# Side-chain requirements of a minibinder against a DUF1149 family protein

The site on this DUF1149 family protein poses a problem of mixed chemistry. Its strands, loops and adjoining helix place hydrophobic side chains among charged ones, so a binder must cover nonpolar surface while still satisfying the polar groups that it takes away from water.

Target sequence: MDFEKQTPVTVQSFHYDLVDEGVAAKSEVNPGIRKLDVSGDDEHSEEEGSYYDVAVFFDVIPAPAEFEVSGAIHQIVQIKNYHGDGTDISNADWQLLSRPLVEYIETLTYEVTQVTFDKPVNLNFKAEF

Starting minibinder, 64 residues: RRVLRDVYDYFIVDVAVIPLSDDGEDAIEVREFQDDNGKVIGKKVVDPDGNSETVWFRKPRRLR

Predicted complex (target, then binder):
């Protein structure tokens, strides 16, 4: 799959909260996609592909439980030579589209934990894809 | 100023990969159609061969 980023990664929300000891771990990292309408916009031609809002919805409590990070992060892309609704995107291509956003979540978590603990925490979502 | 608008009232969200074998080579993928409030309005299940089945809990709405 070939795609072109139209925007930088944009954070819709990012929450960092301390959690009580004994709270169950969770690792919810859910990529999402939604087709965008560019009709009537000459600056966004669909000739080479349609435009999509690529998102990652996340809610993560690492083990052992000390904090929770949750939120939503987005990037608009043009998927070259693709005009579908996103329902037929392969798992491999899904991972390619979402990887920059997942990496950014890792970066934000690293930076926040660096200033709230004695050491940064790397969530390492790449081992889960 | 012109802004890009959503075509549908949902995101397609990849919510689960369910392994079918001990080595994890075969898996079922579960995708949800979620509205802006996170409410699930449909599900799509994709088997390892690429066959899929979609169930709608309500009709999706086009926003254009």
């Amino acid at each position: 799959m070939d795609f072109e980023k139209q925007t930088p990664v944009t954070v819709q929300s990012f929450h960092y909260d301390l959690v009580d000891e004994g709270v169950a771990a969770k690792s919810e990292v859910n990529p999402g996609i939604r087709k965008l309408d560019v009709s009537g916009d000459d600056e966004h031609s669909e000739e080479e592909g349609s435009y999509y809002d690529v998102a990652v919805f996340f809610d993560v409590i690492p083990a052992p439980a000390e904090f929770e990070v949750s939120g939503a992060i987005h990037q608009i892309v043009q998927i070259k030579n693709y005009h579908g609704d996103g329902t037929d995107i392969s798992n491999a291509d899904w991972q390619l589209l979402s990887r920059p956003l997942v990496e950014y979540i890792e970066t934000l978590t690293y930076e926040v934990t660096q200033v709230t603990f004695d050491k940064p925490v790397n969530l390492n979502f790449k081992a889960e894809f | 100023r012109r802004v890009l608008r959503d075509v549908y009232d949902y995101f397609i969200v990849d919510v689960a990969v369910i392994p079918l074998s001990d080595d994890g080579e075969d898996a079922i993928e579960v995708r949800e159609f979620q509205d802006d409030n996170g409410k699930v309005i449909g599900k799509k299940v994709v088997d390892p061969d690429g066959n899929s089945e979609t169930v709608w809990f309500r009709k999706p709405r086009r926003l254009r």

All structures and binding outcomes described here were computed, and none was measured. Each round mutated the best design so far, called the template, and was judged against it.

## Round 1: F11W

F11W was predicted to boost binding. In the binder's first strand, F11 had rested against target I33, R34, D53, A55, F57 and H74. Tryptophan kept all but H74 and added G32, suggesting that its larger ring covered this patch better. Binder Y8 also gained contact with target K35, and the backbone of binder Y10 hydrogen-bonded to target R34. This variant became the template.

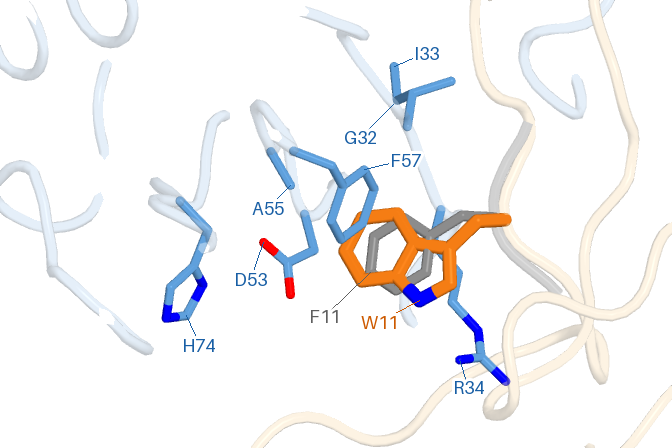
F11W beside target G32, R34, F57 and H74, with the old side chain gray, the new one orange and target residues blue. Here and below, any dashes link polar atoms that lie close in one sampled model; a bond that most other predictions lack is treated as absent in the text.

## Round 2: I12L and D36R

Together, I12L and D36R were predicted to be deleterious. In the first strand, leucine preserved the backbone hydrogen bond with target I33 but lost contact with G86. Binder loop residue D36 had formed a salt bridge with target R34, whereas arginine found no steady partner. Either the charge reversal or the altered packing could have been responsible, and neither mutation was kept.

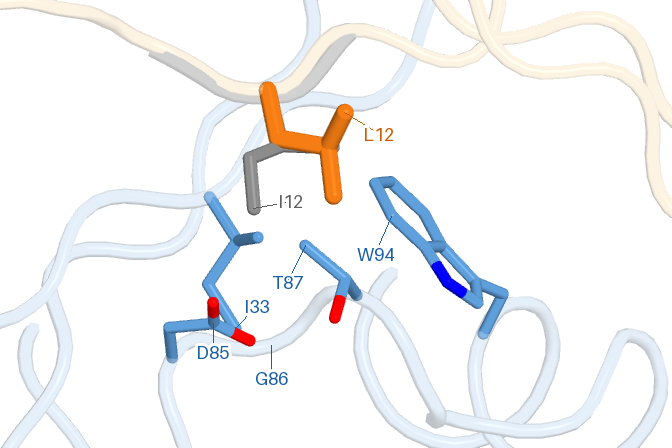
I12L with target I33, G86, T87 and W94.

## Round 3: Y10I

The loop mutation Y10I was predicted to diminish binding and was discarded. Both residues hydrogen-bonded to target R34 through their backbone, so direct contacts did not explain the result. Binder Y8 lost contact with target K35 and D85, and binder R64 stopped packing against target D37, hinting at an indirect effect.

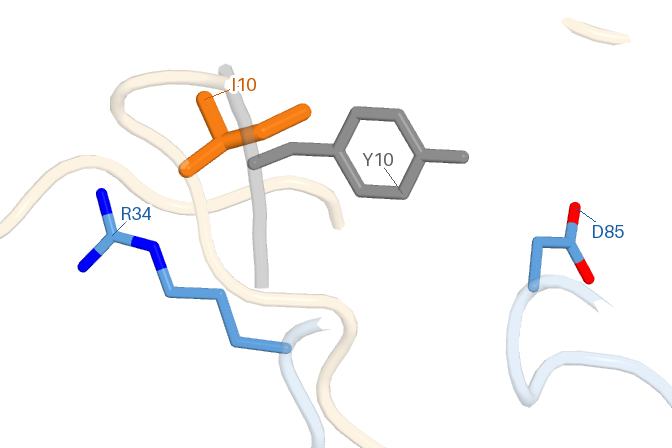
Y10I near target R34 and D85.

## Round 4: V7P

V7P was predicted to diminish binding severely. Valine in this loop had lain along target K35, L36 and D37, sharing a backbone hydrogen bond with K35. The variant could not be placed reliably on the target. Proline lacks an amide hydrogen and restricts the backbone, so it plausibly disrupted that pairing. Valine stayed.

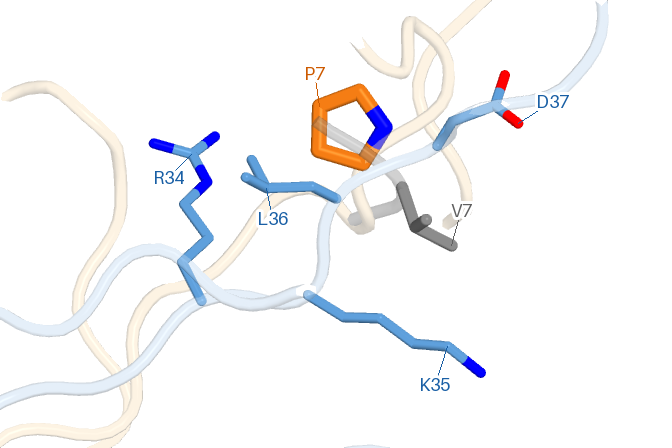
V7P laid onto the earlier design's pose, beside target K35, L36 and D37.

## Round 5: I12V and V13D

Combining I12V with V13D was predicted to be deleterious, and the template stood. The shorter valine kept its backbone bond to target I33 but no longer packed against I33 or W94. Binder V13 had touched target N30 and F57, while aspartate only grazed P31 and W94. Both mutations appeared to reduce the first strand's nonpolar packing, although their effects could not be separated.

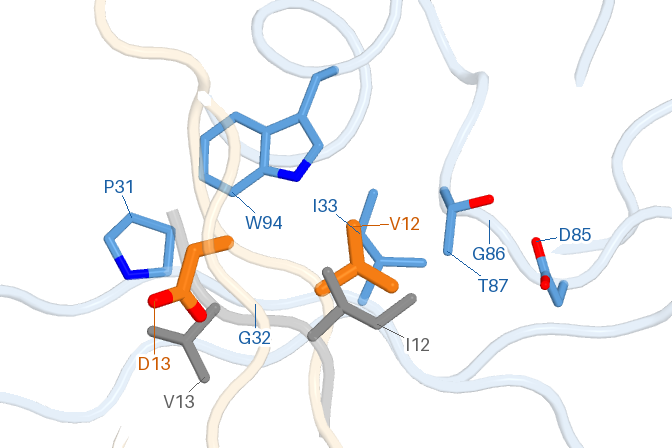
I12V and V13D among target P31, I33, T87 and W94.

## Round 6: R1H

R1H was predicted to be neutral. Neither arginine nor histidine held a steady target contact from the binder's N-terminus, consistent with a position outside the interface. Arginine was retained.

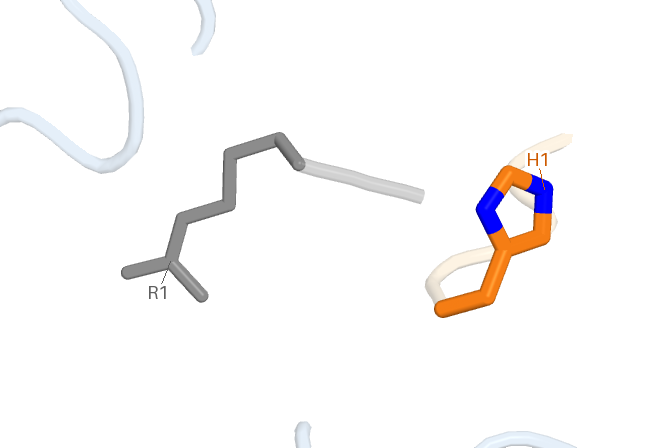
R1H with the old binder laid onto the new pose and no target residue close enough to draw.

## Round 7: W11E

W11E was predicted to be strongly deleterious and was rejected. Tryptophan had spanned target G32, I33, R34, D53, A55 and F57, but glutamate gave no dependable model of the complex. Loss of the aromatic surface was a likely cause, perhaps compounded by a negative charge near target D53.

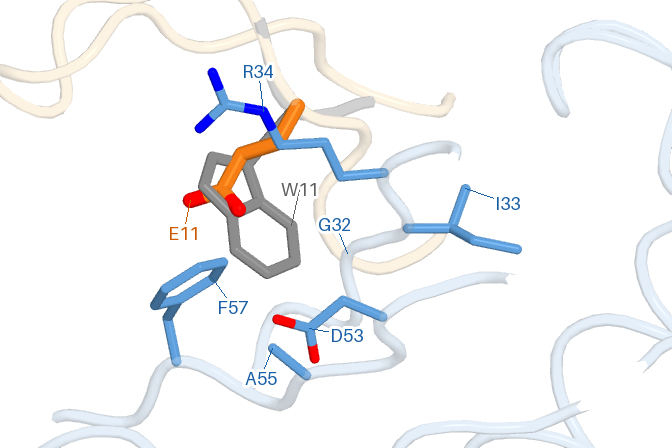
W11E laid onto the earlier design's pose, with target R34, D53, A55 and F57.

## Round 8: W11N

W11N was predicted to diminish binding sharply. The binder's placement again became uncertain, this time with an uncharged replacement. Charge alone therefore seemed insufficient to explain the previous round, since both residues lacked the broad ring that had covered the patch around target A55 and F57. Tryptophan remained.

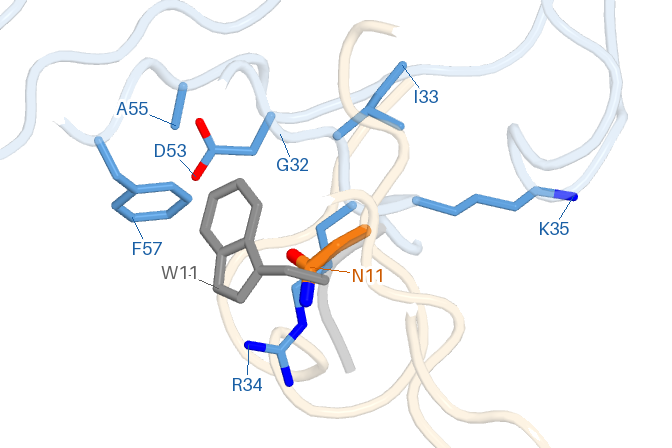
W11N laid onto the earlier design's pose, near target G32, R34, D53 and F57.

## Round 9: W11S and V13L

The pair W11S and V13L was predicted to be highly deleterious and was dropped. No reliable arrangement of the complex emerged. Serine removed the aromatic ring, while leucine enlarged a side chain facing target N30 and F57. The preceding rounds made serine the likelier cause, but leucine was not tested alone.

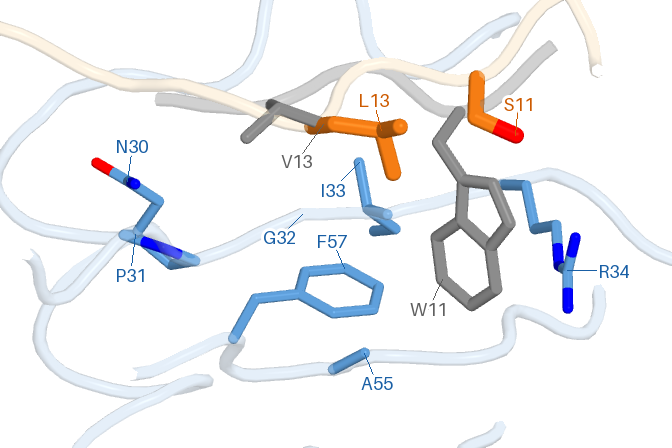
W11S and V13L with target N30, R34, A55 and F57.

## Round 10: V7F and D14L

V7F and D14L together were predicted to boost binding. Phenylalanine reproduced valine's loop contacts with target K35, L36 and D37. In the first strand, leucine retained aspartate's backbone hydrogen bonds to target N30 and P31 and its contact with W94, and added packing against P31. A nonpolar residue may have suited those two rings better than a carboxylate.

Near the N-terminus, binder R2 gained a hydrogen bond to target Q6 and contact with target Y51, and binder V3 paired with the backbone of target S39. Neither mutation could be credited alone, and both entered the template.

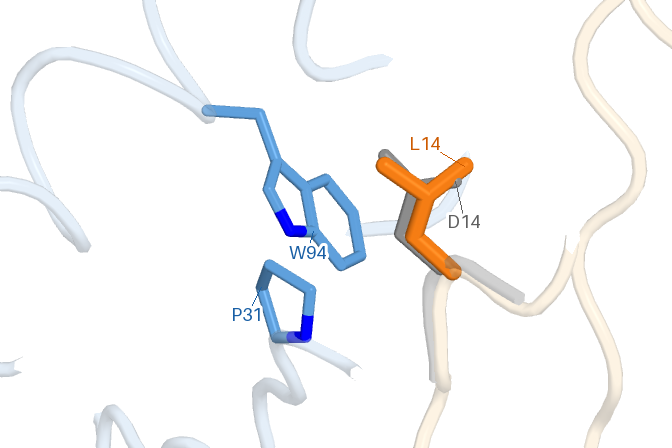
D14L beside target P31 and W94.

## Round 11: L4K and V15D

L4K with V15D was predicted to diminish binding greatly, and neither was adopted. The variant could not be positioned with confidence. Binder loop residue L4 had nestled against target L36, V38, Y51 and I76, a hydrophobic cluster probably ill suited to lysine. Binder V15 had only brushed target N30, but aspartate there might also have disturbed the first strand.

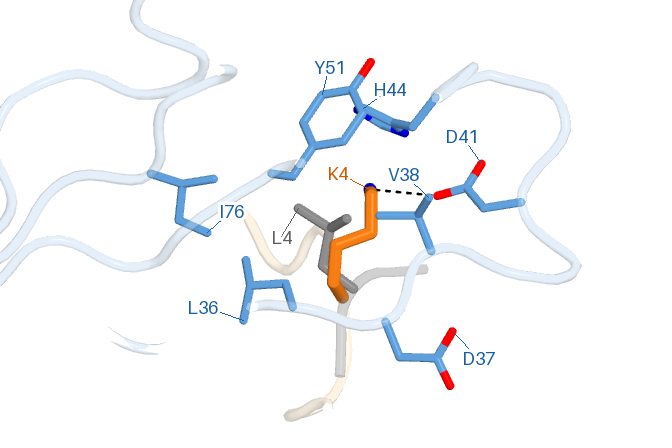
L4K among target L36, V38, Y51 and I76.

## Round 12: V3R

V3R was predicted to leave binding essentially unchanged. Valine's backbone bond to target S39 disappeared, and arginine made no lasting contact. Binder R2 also lost target Q6 and Y51, while binder L4 exchanged target Y51 for H44. These particular loop contacts thus seemed to contribute little. The template kept valine.

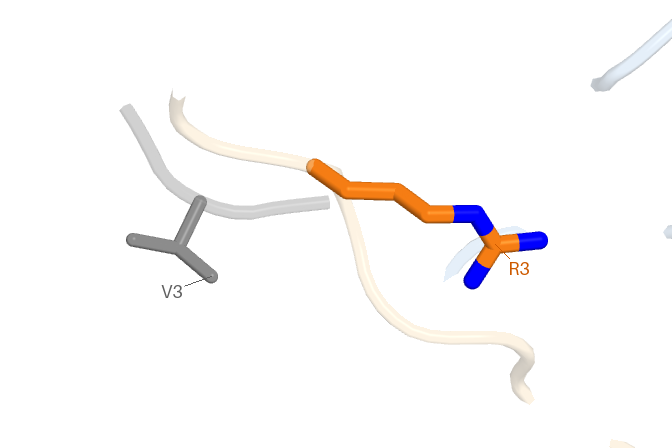
V3R with the old binder laid onto the new pose and no target residue near enough to show.

## Round 13: W11Y

W11Y was predicted to be deleterious and was not kept. Tyrosine preserved most of the packing, touched target H74 and hydrogen-bonded to target R34 and D53, but lost G32. The target contacts of binder R2 and V3 also disappeared. The new hydrogen bonds apparently did not compensate for the smaller ring.

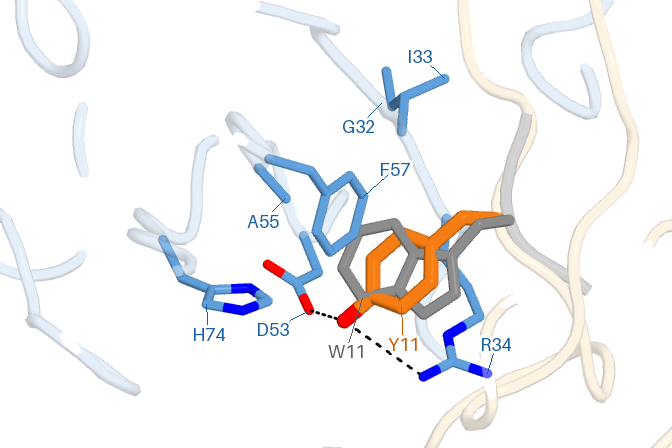
W11Y with target G32, R34, D53 and H74.

## Round 14: E29R

E29R, in the second strand, was predicted to be beneficial. Glutamate had touched and hydrogen-bonded to target N91. Arginine gave up that bond but kept the contact, and reached target F129, packing against it and hydrogen-bonding to its backbone. Binder L14 and V17 also gained contact with that residue. A long, positive hydrogen-bond donor plausibly suited this C-terminal end of the target chain. The mutation was carried forward.

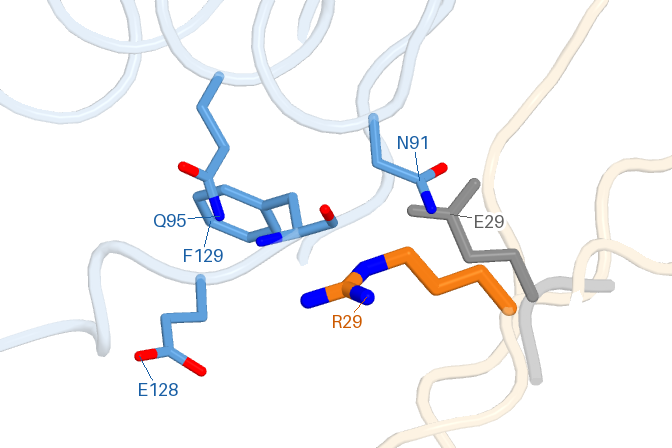
E29R near target N91, Q95, E128 and F129.

## Round 15: R1H

On the updated template, R1H was again predicted to be neutral and was not adopted. Where arginine had lacked a steady partner, histidine just reached target D41. Binder R62 gained a salt bridge with target D37, while binder R29 lost its contacts with target F129. These shifts may have offset each other, or the lost contacts may have mattered less than round 14 suggested.

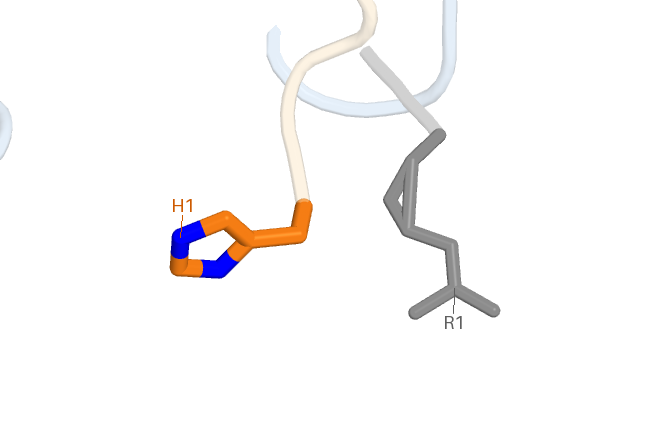
R1H, shown with the old binder laid onto the new pose and no target residue within drawing distance.

## Round 16: G24P and R31F

G24P and R31F were jointly predicted to be neutral, leaving the template unchanged. Binder loop position 24 traded a glancing contact with target E128 for one with N91. In the second strand, R31 had hydrogen-bonded to target N91 and the I89 backbone. Phenylalanine lost those bonds, kept contact with target W94 and added T87. Packing may have replaced polar bonding, although the paired mutation and shifts elsewhere, including binder I12 losing its packing against target I33, left this uncertain.

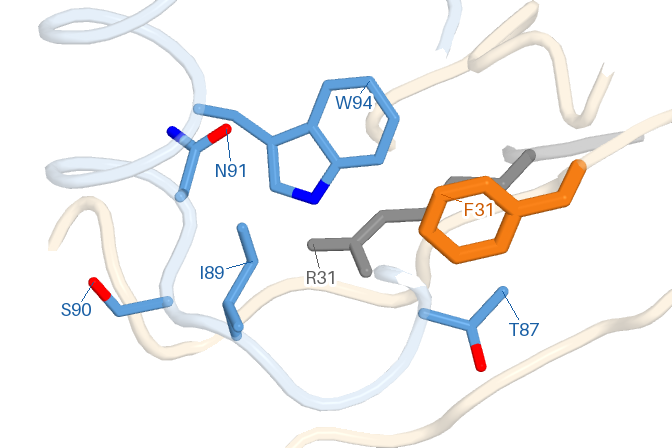
R31F among target T87, I89, N91 and W94.

## Round 17: W11Y

Repeated with binder R29 present, W11Y was predicted to diminish binding. Tyrosine hydrogen-bonded to target D53 but lost tryptophan's contacts with G32 and A55, and binder Y10 lost its backbone bond to target R34. As in round 13, ring coverage appeared more valuable than an added hydroxyl, and tryptophan stayed.

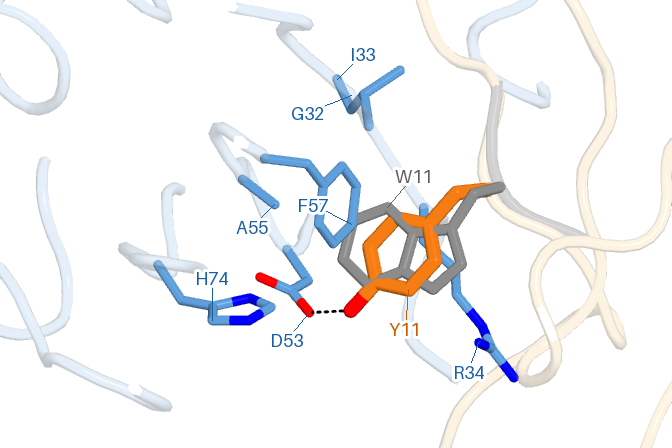
W11Y beside target G32, D53, A55 and F57.

## What the target wants from a binder

The best design came from round 14 and carried V7F, F11W, D14L and E29R. It was predicted to bind far better than the starting design, with a confidently modelled interface.

Final sequence: RRVLRDFYDYWIVLVAVIPLSDDGEDAIRVREFQDDNGKVIGKKVVDPDGNSETVWFRKPRRLR

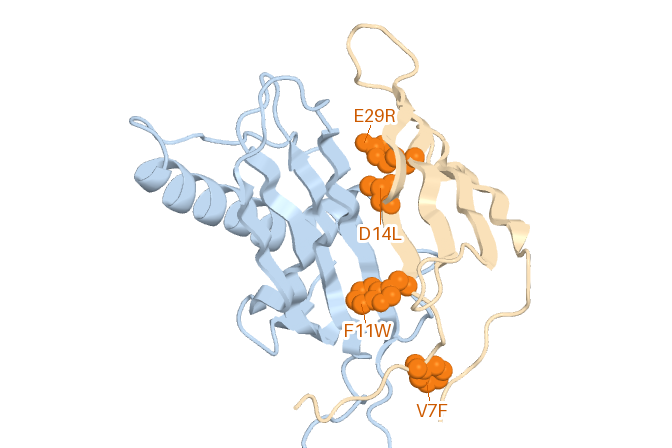
The final complex, with the target pale blue, the binder pale orange and side chains that differ from the start as orange spheres.

The predictions favored an extended binder segment whose backbone at positions 5, 7, 12 and 14 paired with target D37, K35, I33 and P31, respectively. The clearest side-chain preference was for tryptophan at binder position 11, over target G32, A55 and F57. Smaller aromatics ranked lower, and variants without a ring there ranked far lower.

Around this anchor, the favored binder residues were nonpolar: leucine at 4, phenylalanine at 7, isoleucine at 12, valine at 13 and leucine at 14, although the evidence came mostly from paired mutations. Arginine was preferred to glutamate at 29, near target F129, and aspartate at 36 complemented target R34. Positions 1 and 3 tolerated the replacements tried, as did 24 and 31 together.

The predictions disfavored proline at binder position 7, isoleucine in place of tyrosine at 10, and the combinations that introduced charge at 4, 13 or 15 or reversed it at 36. Overall, they favored intact backbone pairing flanked by broad hydrophobic contact, with charged residues placed where the target offered a polar partner.